# Tuning a nanobody against a Gottschalkiaceae protein

The target is a nucleotide modification associated domain-containing protein from Gottschalkiaceae, and the sequence may cover just one domain. The site is largely helical, with adjoining loops, and mixes charged and nonpolar side chains.

Target sequence: MIEFVEDSEEADNVYVDNNYTYVDNDKIRLHEGICKSLNHMYRAKNADYGDSFTKVREEYPNVVLIHLMEKIERLKTIDKNMTTKVDESREDTLKDIANYCIMELVEMQMENK

Starting nanobody, 119 residues: QVQLVESGGGLVQAGGSLRLSCGASGTWYLIDTIGWYRQASGKQRELVASIRSNGQKIYADSVKGRFTISRDNAKNTVYLQMNSLKPEDTAVYYCKAREYFLGETSNYWGQGTQVTVSS

Folding the sequences together gives this model.
Amino acid sequence: MIEFVEDSEEADNVYVDNNYTYVDNDKIRLHEGICKSLNHMYRAKNADYGDSFTKVREEYPNVVLIHLMEKIERLKTIDKNMTTKVDESREDTLKDIANYCIMELVEMQMENK
Amino acid sequence: QVQLVESGGGLVQAGGSLRLSCGASGTWYLIDTIGWYRQASGKQRELVASIRSNGQKIYADSVKGRFTISRDNAKNTVYLQMNSLKPEDTAVYYCKAREYFLGETSNYWGQGTQVTVSS
């Protein structure tokens, strides 16, 4: 039986099927794929978010720290709830942290140009 | 942006099988989760199965062991194999795709396909 049965009746009528196999020699390939996925999403959304981040950063140079602190607190809250059946918000939060870090690095390079 | 087209619904006897297909077009590589929901007459739409871009699969307990979700990346198509069908599985089945970026979620829905399981 491949299941993670939640004992809460409300939102827990699902189970996670972990049928895919992780192998150690795939870490470099997985890392590259995640980076490409983050970049693909950023390209699709850049017109909506890139200018906004830059403008707010001009007024508040520490804006990335504020974003990261908010996301870290959310990650701590998710981890306190200790369930493997709903890891979607954990992955979303980690992706947001990564994107904000990359966006700040982009701004730093644009400044040095 | 993303258009979803379902197929494979129909009428089937209890104990029978059906395979639903959901074809995605447009910017499909932006989708981080795709799957199936169903809505029986007079009821709320509920998750049936979903598959994430990392390969993780999630199923409703009510379909455990009977339904299998799979993805063909070459065809950008997601399948729901439904075996041992019960009258309780009768519903409109919807394909749903999810994008997520910096706190924003965008959801795309197909038009739905009717599945009817007679006793």

All structures and binding changes here are computed, and none is measured in the lab. Residues are numbered sequentially along each chain, without an antibody numbering scheme. Replacements are always in the nanobody, within its binding loops CDR1, CDR2 and CDR3. The starting design is the first running best, and it has no reliably predicted position on the target.

## 1. What does Gln56Glu/Glu99Asp do?

These replacements add a negative charge to CDR2 and shorten an acidic side chain in CDR3. Neither original residue has a known partner. The variant is predicted to bind more weakly, and with its placement also uncertain, contacts cannot say why.

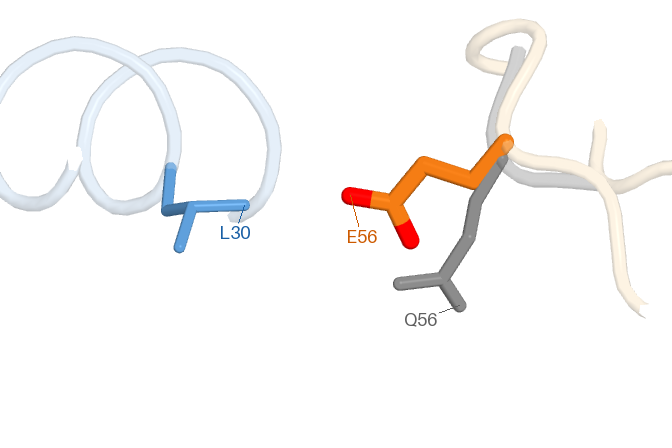
Gln56Glu near target Leu30, with the old binder laid onto the new pose; close-ups show old side chains gray, new ones orange and target residues blue. In every panel, a dashed line is a polar contact in that particular model; the text goes by what most predictions agree on, which may be fewer bonds.

## 2. How does Phe101Pro fare?

Proline takes the place of a CDR3 aromatic whose contacts are unknown. Computed binding goes down, and no dependable pose emerges. Losing the broad ring or constraining the backbone could be responsible.

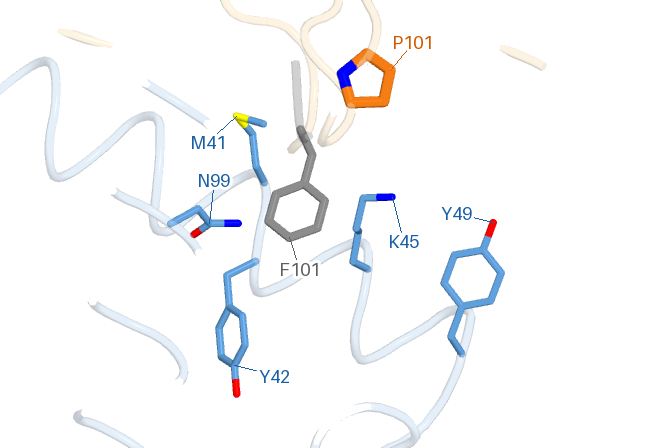
Phe101Pro with target Met41, Tyr42, Lys45, Tyr49 and Asn99.

## 3. What follows from Tyr59Gly/Gly103Lys?

CDR2 loses a ring and CDR3 gains a positive charge, at positions without established contacts. The pair is predicted to impair binding. The placement stays unresolved, so the cause does too.

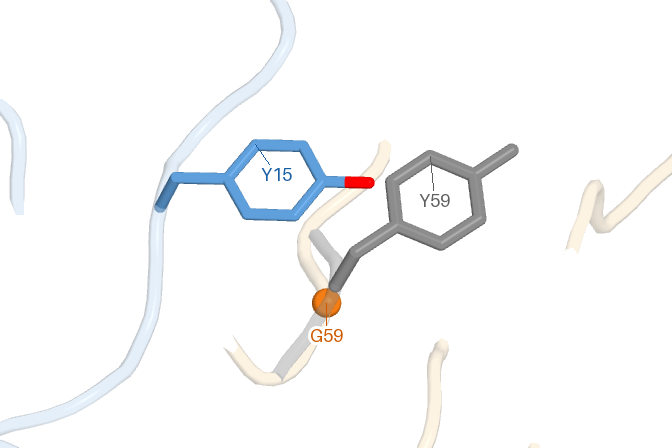
Tyr59Gly near target Tyr15, with the old binder laid onto the new pose.

## 4. What about Tyr59Met/Arg98Asn?

The same CDR2 tyrosine becomes a flexible methionine, while CDR3 gives up a positive charge. Neither old residue has an identifiable partner. Binding is predicted to weaken, and without a trustworthy pose neither replacement can be singled out.

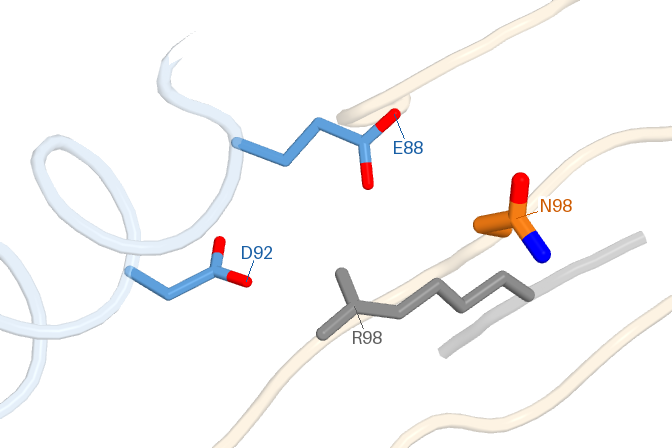
Arg98Asn with target Glu88 and Asp92.

## 5. Does Leu30Asn/Tyr100His matter?

A CDR1 leucine turns polar and a CDR3 ring becomes smaller, again with no known contacts. Computed binding stays about level. The variant is no easier to place, so this says little about either position, and the starting design remains the running best.

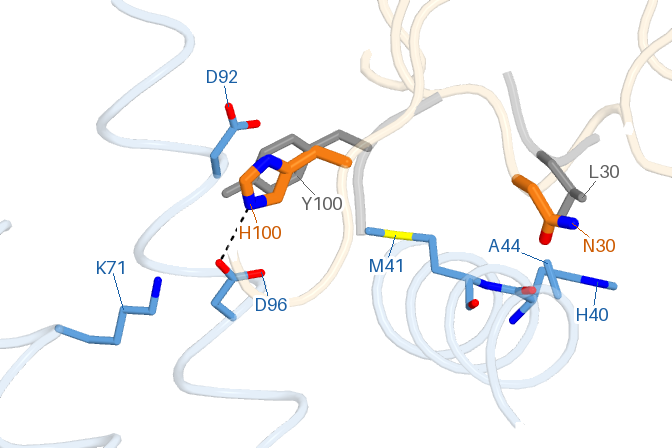
Leu30Asn/Tyr100His with target His40, Met41, Ala44, Lys71, Asp92 and Asp96.

## 6. What happens with Leu102Asn?

A polar amide replaces a CDR3 leucine whose partners are undetermined. This design is predicted to bind more weakly. Nonpolar surface may matter here, though there is no firm pose to confirm it.

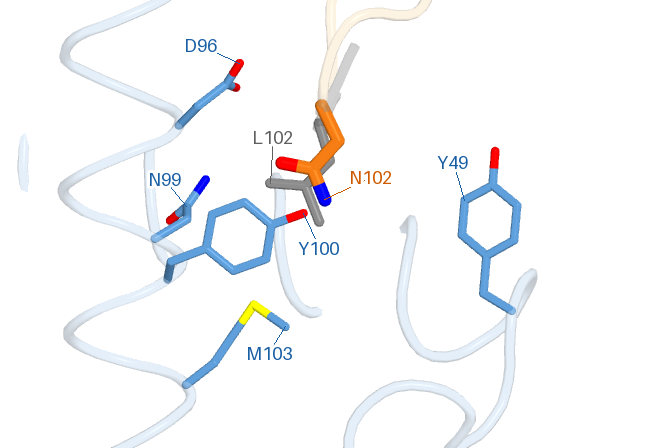
Leu102Asn with target Tyr49, Asp96, Asn99, Tyr100 and Met103.

## 7. What does Tyr29Asp/Phe101Tyr do?

CDR1 trades a ring for a short acid, and the CDR3 phenylalanine gains a hydroxyl. Neither old residue has assignable contacts. The pair is predicted to improve binding and becomes the running best.

A credible pose now appears. Asp29 rests against target His40 and hydrogen-bonds to it, while Tyr101 lies against target Met41, Tyr42 and Lys45. A carboxylate suits histidine, and a ring suits methionine and lysine's hydrocarbon stem, so either replacement or both may help.

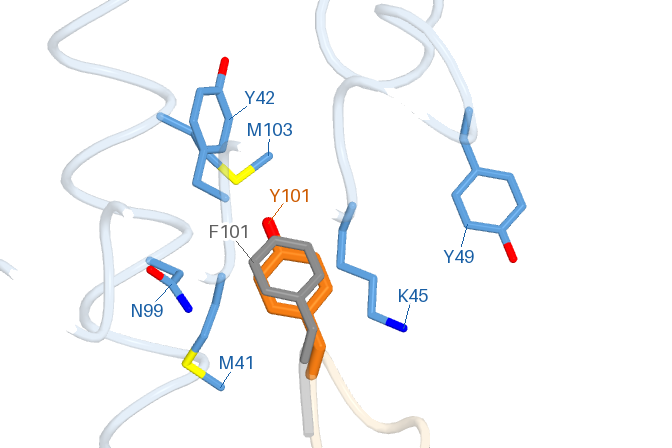
Phe101Tyr with target Met41, Tyr42, Lys45, Tyr49, Asn99 and Met103.

## 8. How does Asp29Gly/Tyr101Gly fare?

Glycine replaces both the aspartate bonded to target His40 and the tyrosine against target Met41, Tyr42 and Lys45. Computed binding drops sharply, and the pose becomes unreliable. Lost side-chain contacts and floppier loops are plausible causes, though the two positions cannot be separated.

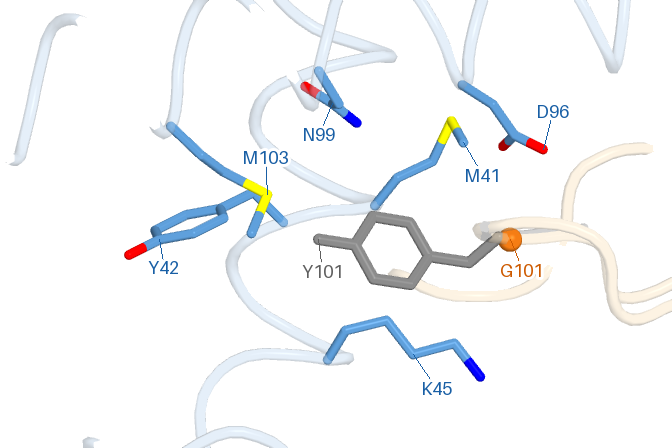
Tyr101Gly with target Met41, Tyr42, Lys45, Asp96, Asn99 and Met103.

## 9. What follows from Asp29Met/Arg52Phe?

Asp29 hydrogen-bonds to target His40, and Arg52 in CDR2 forms a salt bridge with target Glu91. With both made nonpolar, the nanobody is predicted to bind much more weakly. It has no clear placement, perhaps because neither new side chain can supply those polar interactions.

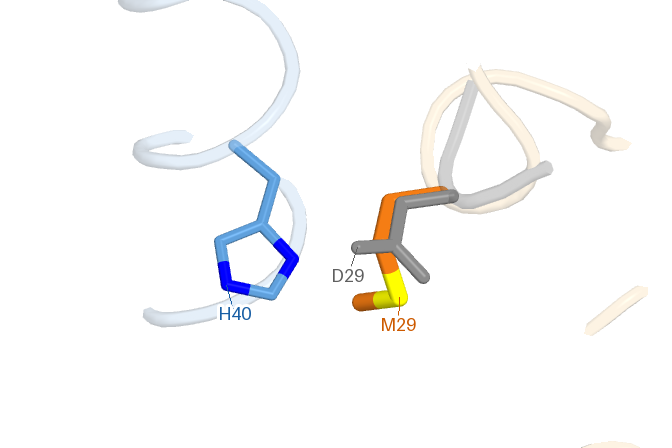
Asp29Met near target His40, with the variant laid onto the earlier design's pose.

## 10. What about Tyr100Ser?

The nanobody's Tyr100, in CDR3, lies against target Asp92 and Asp96 and hydrogen-bonds to the latter. Serine is predicted to weaken binding, and the pose turns uncertain. It keeps a hydroxyl but probably lacks the reach and packing surface of the ring.

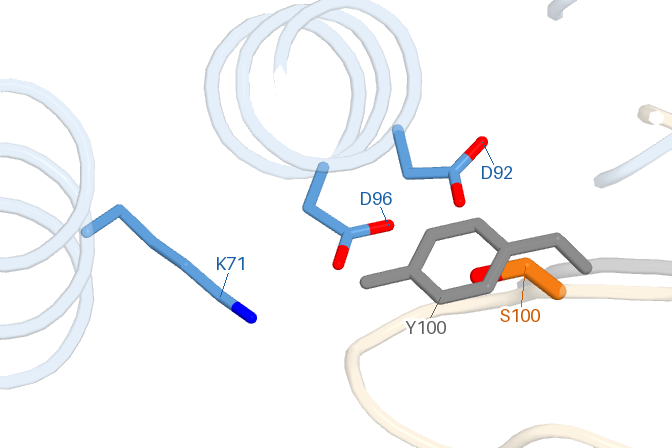
Tyr100Ser with target Lys71, Asp92 and Asp96.

## 11. What happens with Asn54Phe/Tyr100Asp?

Asn54 in CDR2 only grazes target Glu91, while the nanobody's Tyr100 sits on target Asp92 and Asp96. Together the replacements are predicted to impair binding severely, leaving no dependable pose. An acid facing these aspartates would likely be repelled, although the bulky phenylalanine may contribute.

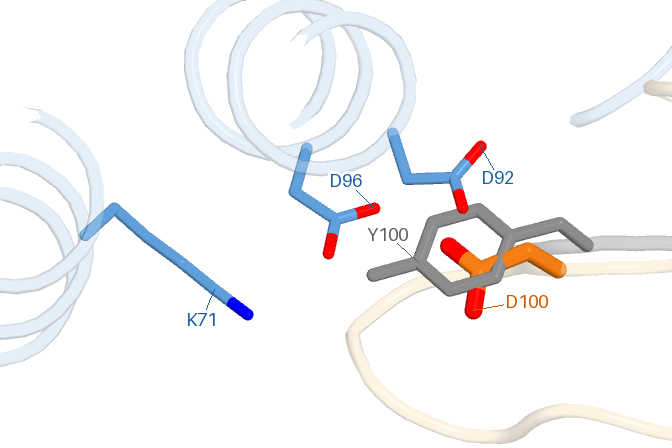
Tyr100Asp with target Lys71, Asp92 and Asp96.

## 12. What does Asp32Ser do?

Asp32 in CDR1 sits close to target Asp92, which shares its negative charge. With serine there, computed binding goes up, giving a new running best.

Ser32 only brushes Asp92, so relief of repulsion is the likely benefit. The pose also shifts: Thr27 meets target Ala44, and Asp29 adds packing and a hydrogen bond with target Ser37. Meanwhile, Arg52 loses its salt bridge to target Glu91, and Tyr101 leaves target Tyr42.

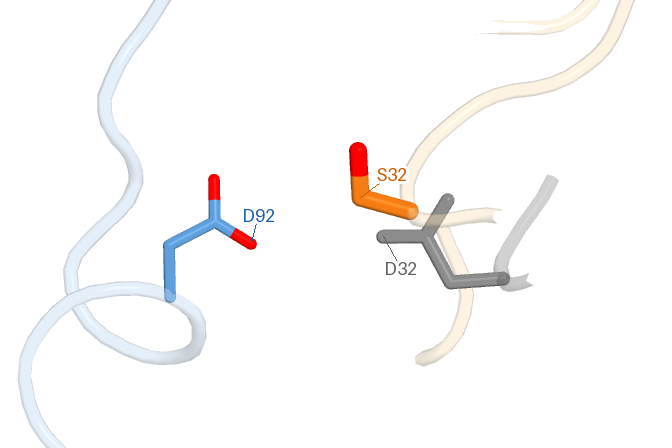
Asp32Ser with target Asp92.

## 13. How does Leu102Val fare?

Leu102 nestles against the target's Tyr49, Asp96, Tyr100 and Met103, and its backbone hydrogen-bonds to Asp96. Valine is predicted to weaken binding greatly, and the nanobody can no longer be placed with confidence. Nonpolar character alone seems insufficient: valine is shorter and branches nearer the backbone, so it may fit this patch poorly.

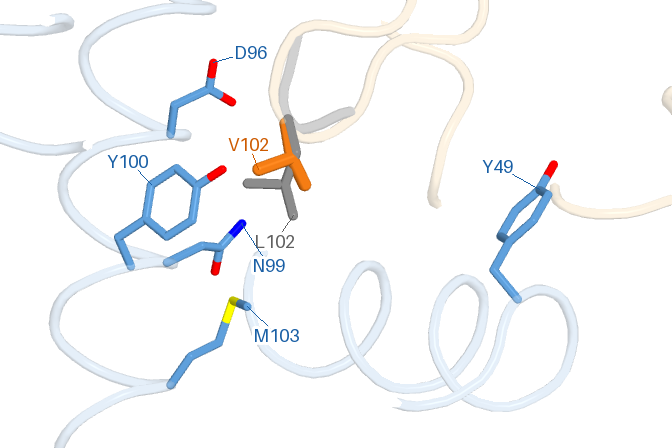
Leu102Val with target Tyr49, Asp96, Asn99, Tyr100 and Met103.

## 14. What follows from Asn54Ser?

In the running best, Asn54 now leans on target Glu91. The serine variant is predicted to bind more tightly and is carried forward.

Ser54 keeps that contact and adds a hydrogen bond, probably because its small hydroxyl-bearing side chain fits well beside the carboxylate. The pose adjusts too, bringing Glu104 against target Tyr49 and breaking the salt bridge from Glu99 to target Lys45.

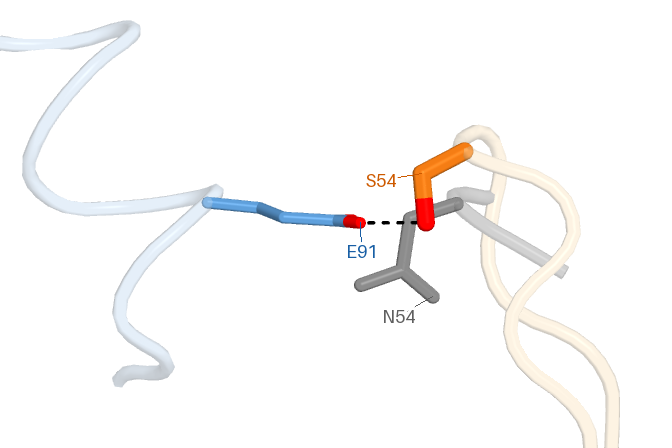
Asn54Ser with target Glu91.

## 15. What about Leu102Arg?

A long, charged side chain replaces the leucine that contacts the target's Tyr49, Asp96, Tyr100 and Met103. Computed binding goes down.

Arg102 keeps the backbone bond to Asp96 and most of the packing, and it hydrogen-bonds to target Tyr100, but it no longer packs against Asp96. The pose moves, bringing Gln56 and Lys57 to target Val16, Asp17 and Asn18. Gly103 loses its backbone bond to target Asp96, and Glu104 leaves target Tyr49. Taken with asparagine and valine, this suggests that both leucine's shape and its nonpolar character matter.

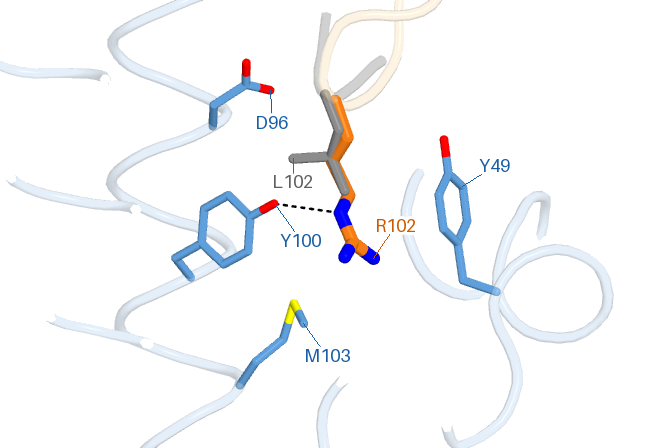
Leu102Arg with target Tyr49, Asp96, Tyr100 and Met103, with the old binder laid onto the new pose.

## 16. What happens with Ser53Trp/Gln56Val?

In CDR2, Ser53 hydrogen-bonds to target Lys95, while Gln56 has no consistent partner. The pair is predicted to strengthen binding and becomes the running best.

Trp53 spreads across target Ile34, Ser37, Met41 and Lys95 and hydrogen-bonds to Ser37. Val56 just skims target Glu91, and Gly103 loses its backbone bond to target Asp96. The large indole plausibly suits this partly nonpolar surface, but neither replacement is tested alone, so the gain belongs to the pair.

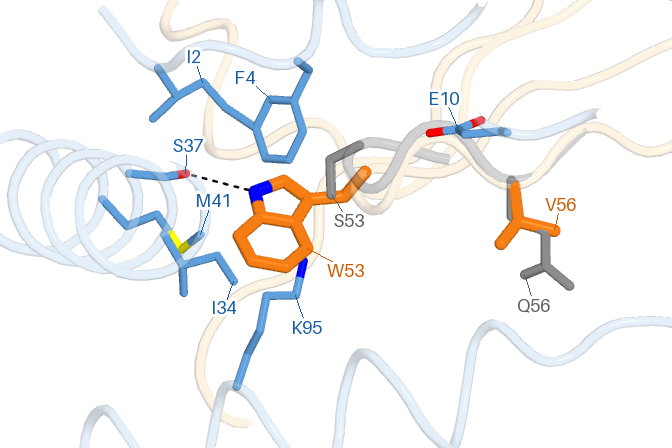
Ser53Trp/Gln56Val with target Ile34, Ser37, Met41 and Lys95 among others, with the old binder laid onto the new pose.

## 17. What does Leu30Asp/Tyr100Lys do?

The nanobody's Leu30 rests on target Met41 and Lys45, and its Tyr100 lies against target Asp92 and Asp96, hydrogen-bonding to the latter. This variant is predicted to bind far more weakly.

In a shifted pose, Asp30 touches target His40 and Met41, and Lys100 touches target Glu88 and Asp92 without forming a salt bridge. Arg98 gains bonds to target Asp87, and Asp29 now bonds to target Ser37 through the backbone instead. Thr27 leaves target Ala44, and Trp53 leaves target Met41. Disrupted packing may outweigh any charge attraction, though the cost cannot be assigned to either replacement.

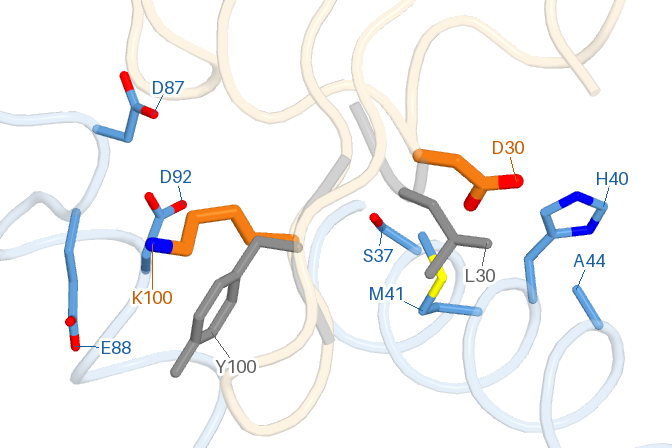
Leu30Asp/Tyr100Lys with target Ser37, His40, Met41, Ala44, Asp87, Glu88 and Asp92.

## What does this target want from a binder?

The best design overall comes from round 16 and carries Tyr29Asp/Asp32Ser/Ser53Trp/Asn54Ser/Gln56Val/Phe101Tyr. It is predicted to bind much more tightly than the start, with moderate confidence in the modelled interface.

Final sequence: QVQLVESGGGLVQAGGSLRLSCGASGTWDLISTIGWYRQASGKQRELVASIRWSGVKIYADSVKGRFTISRDNAKNTVYLQMNSLKPEDTAVYYCKAREYYLGETSNYWGQGTQVTVSS

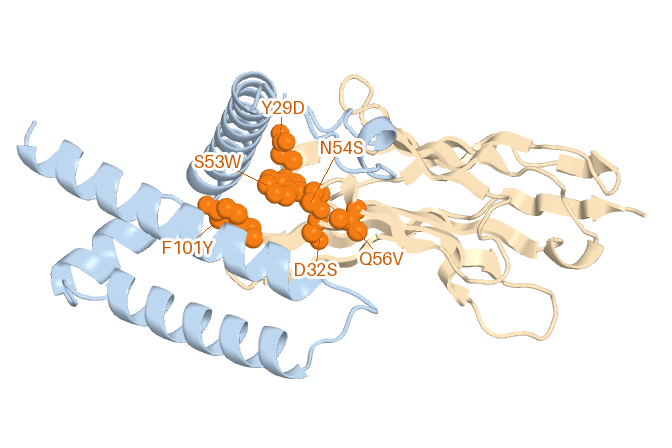
The final complex, with the target pale blue, the binder pale orange and side chains that differ from the start as orange spheres.

Around target Met41, the predictions favor nonpolar and aromatic cover from the nanobody's Leu30, Trp53 and Tyr101. Nearby, Asp29 hydrogen-bonds to target Ser37 and His40, and Thr27 rests on target Ala44. Support for these choices comes from paired replacements or modelled contacts, so their separate contributions are uncertain.

Along the target's acidic stretch, the predictions favor hydrogen-bond donors and well-placed positive charges. In the final model, Arg52 again bridges to target Glu91, Arg98 bridges to target Glu88 and Asp92, and Ser54 bonds to target Glu91. The nanobody's Tyr100 and the backbone of its Leu102 bond to target Asp96, while the leucine also packs against the target's Tyr100.

Single replacements give the clearest guidance: the predictions favor small, neutral serines at nanobody positions 32 and 54, tyrosine over serine at 100, a ring over proline at 101, and leucine at 102. They argue against placing an acid beside target Asp92, stripping away the CDR3 rings, or trading Leu102 for a shorter, polar or charged side chain.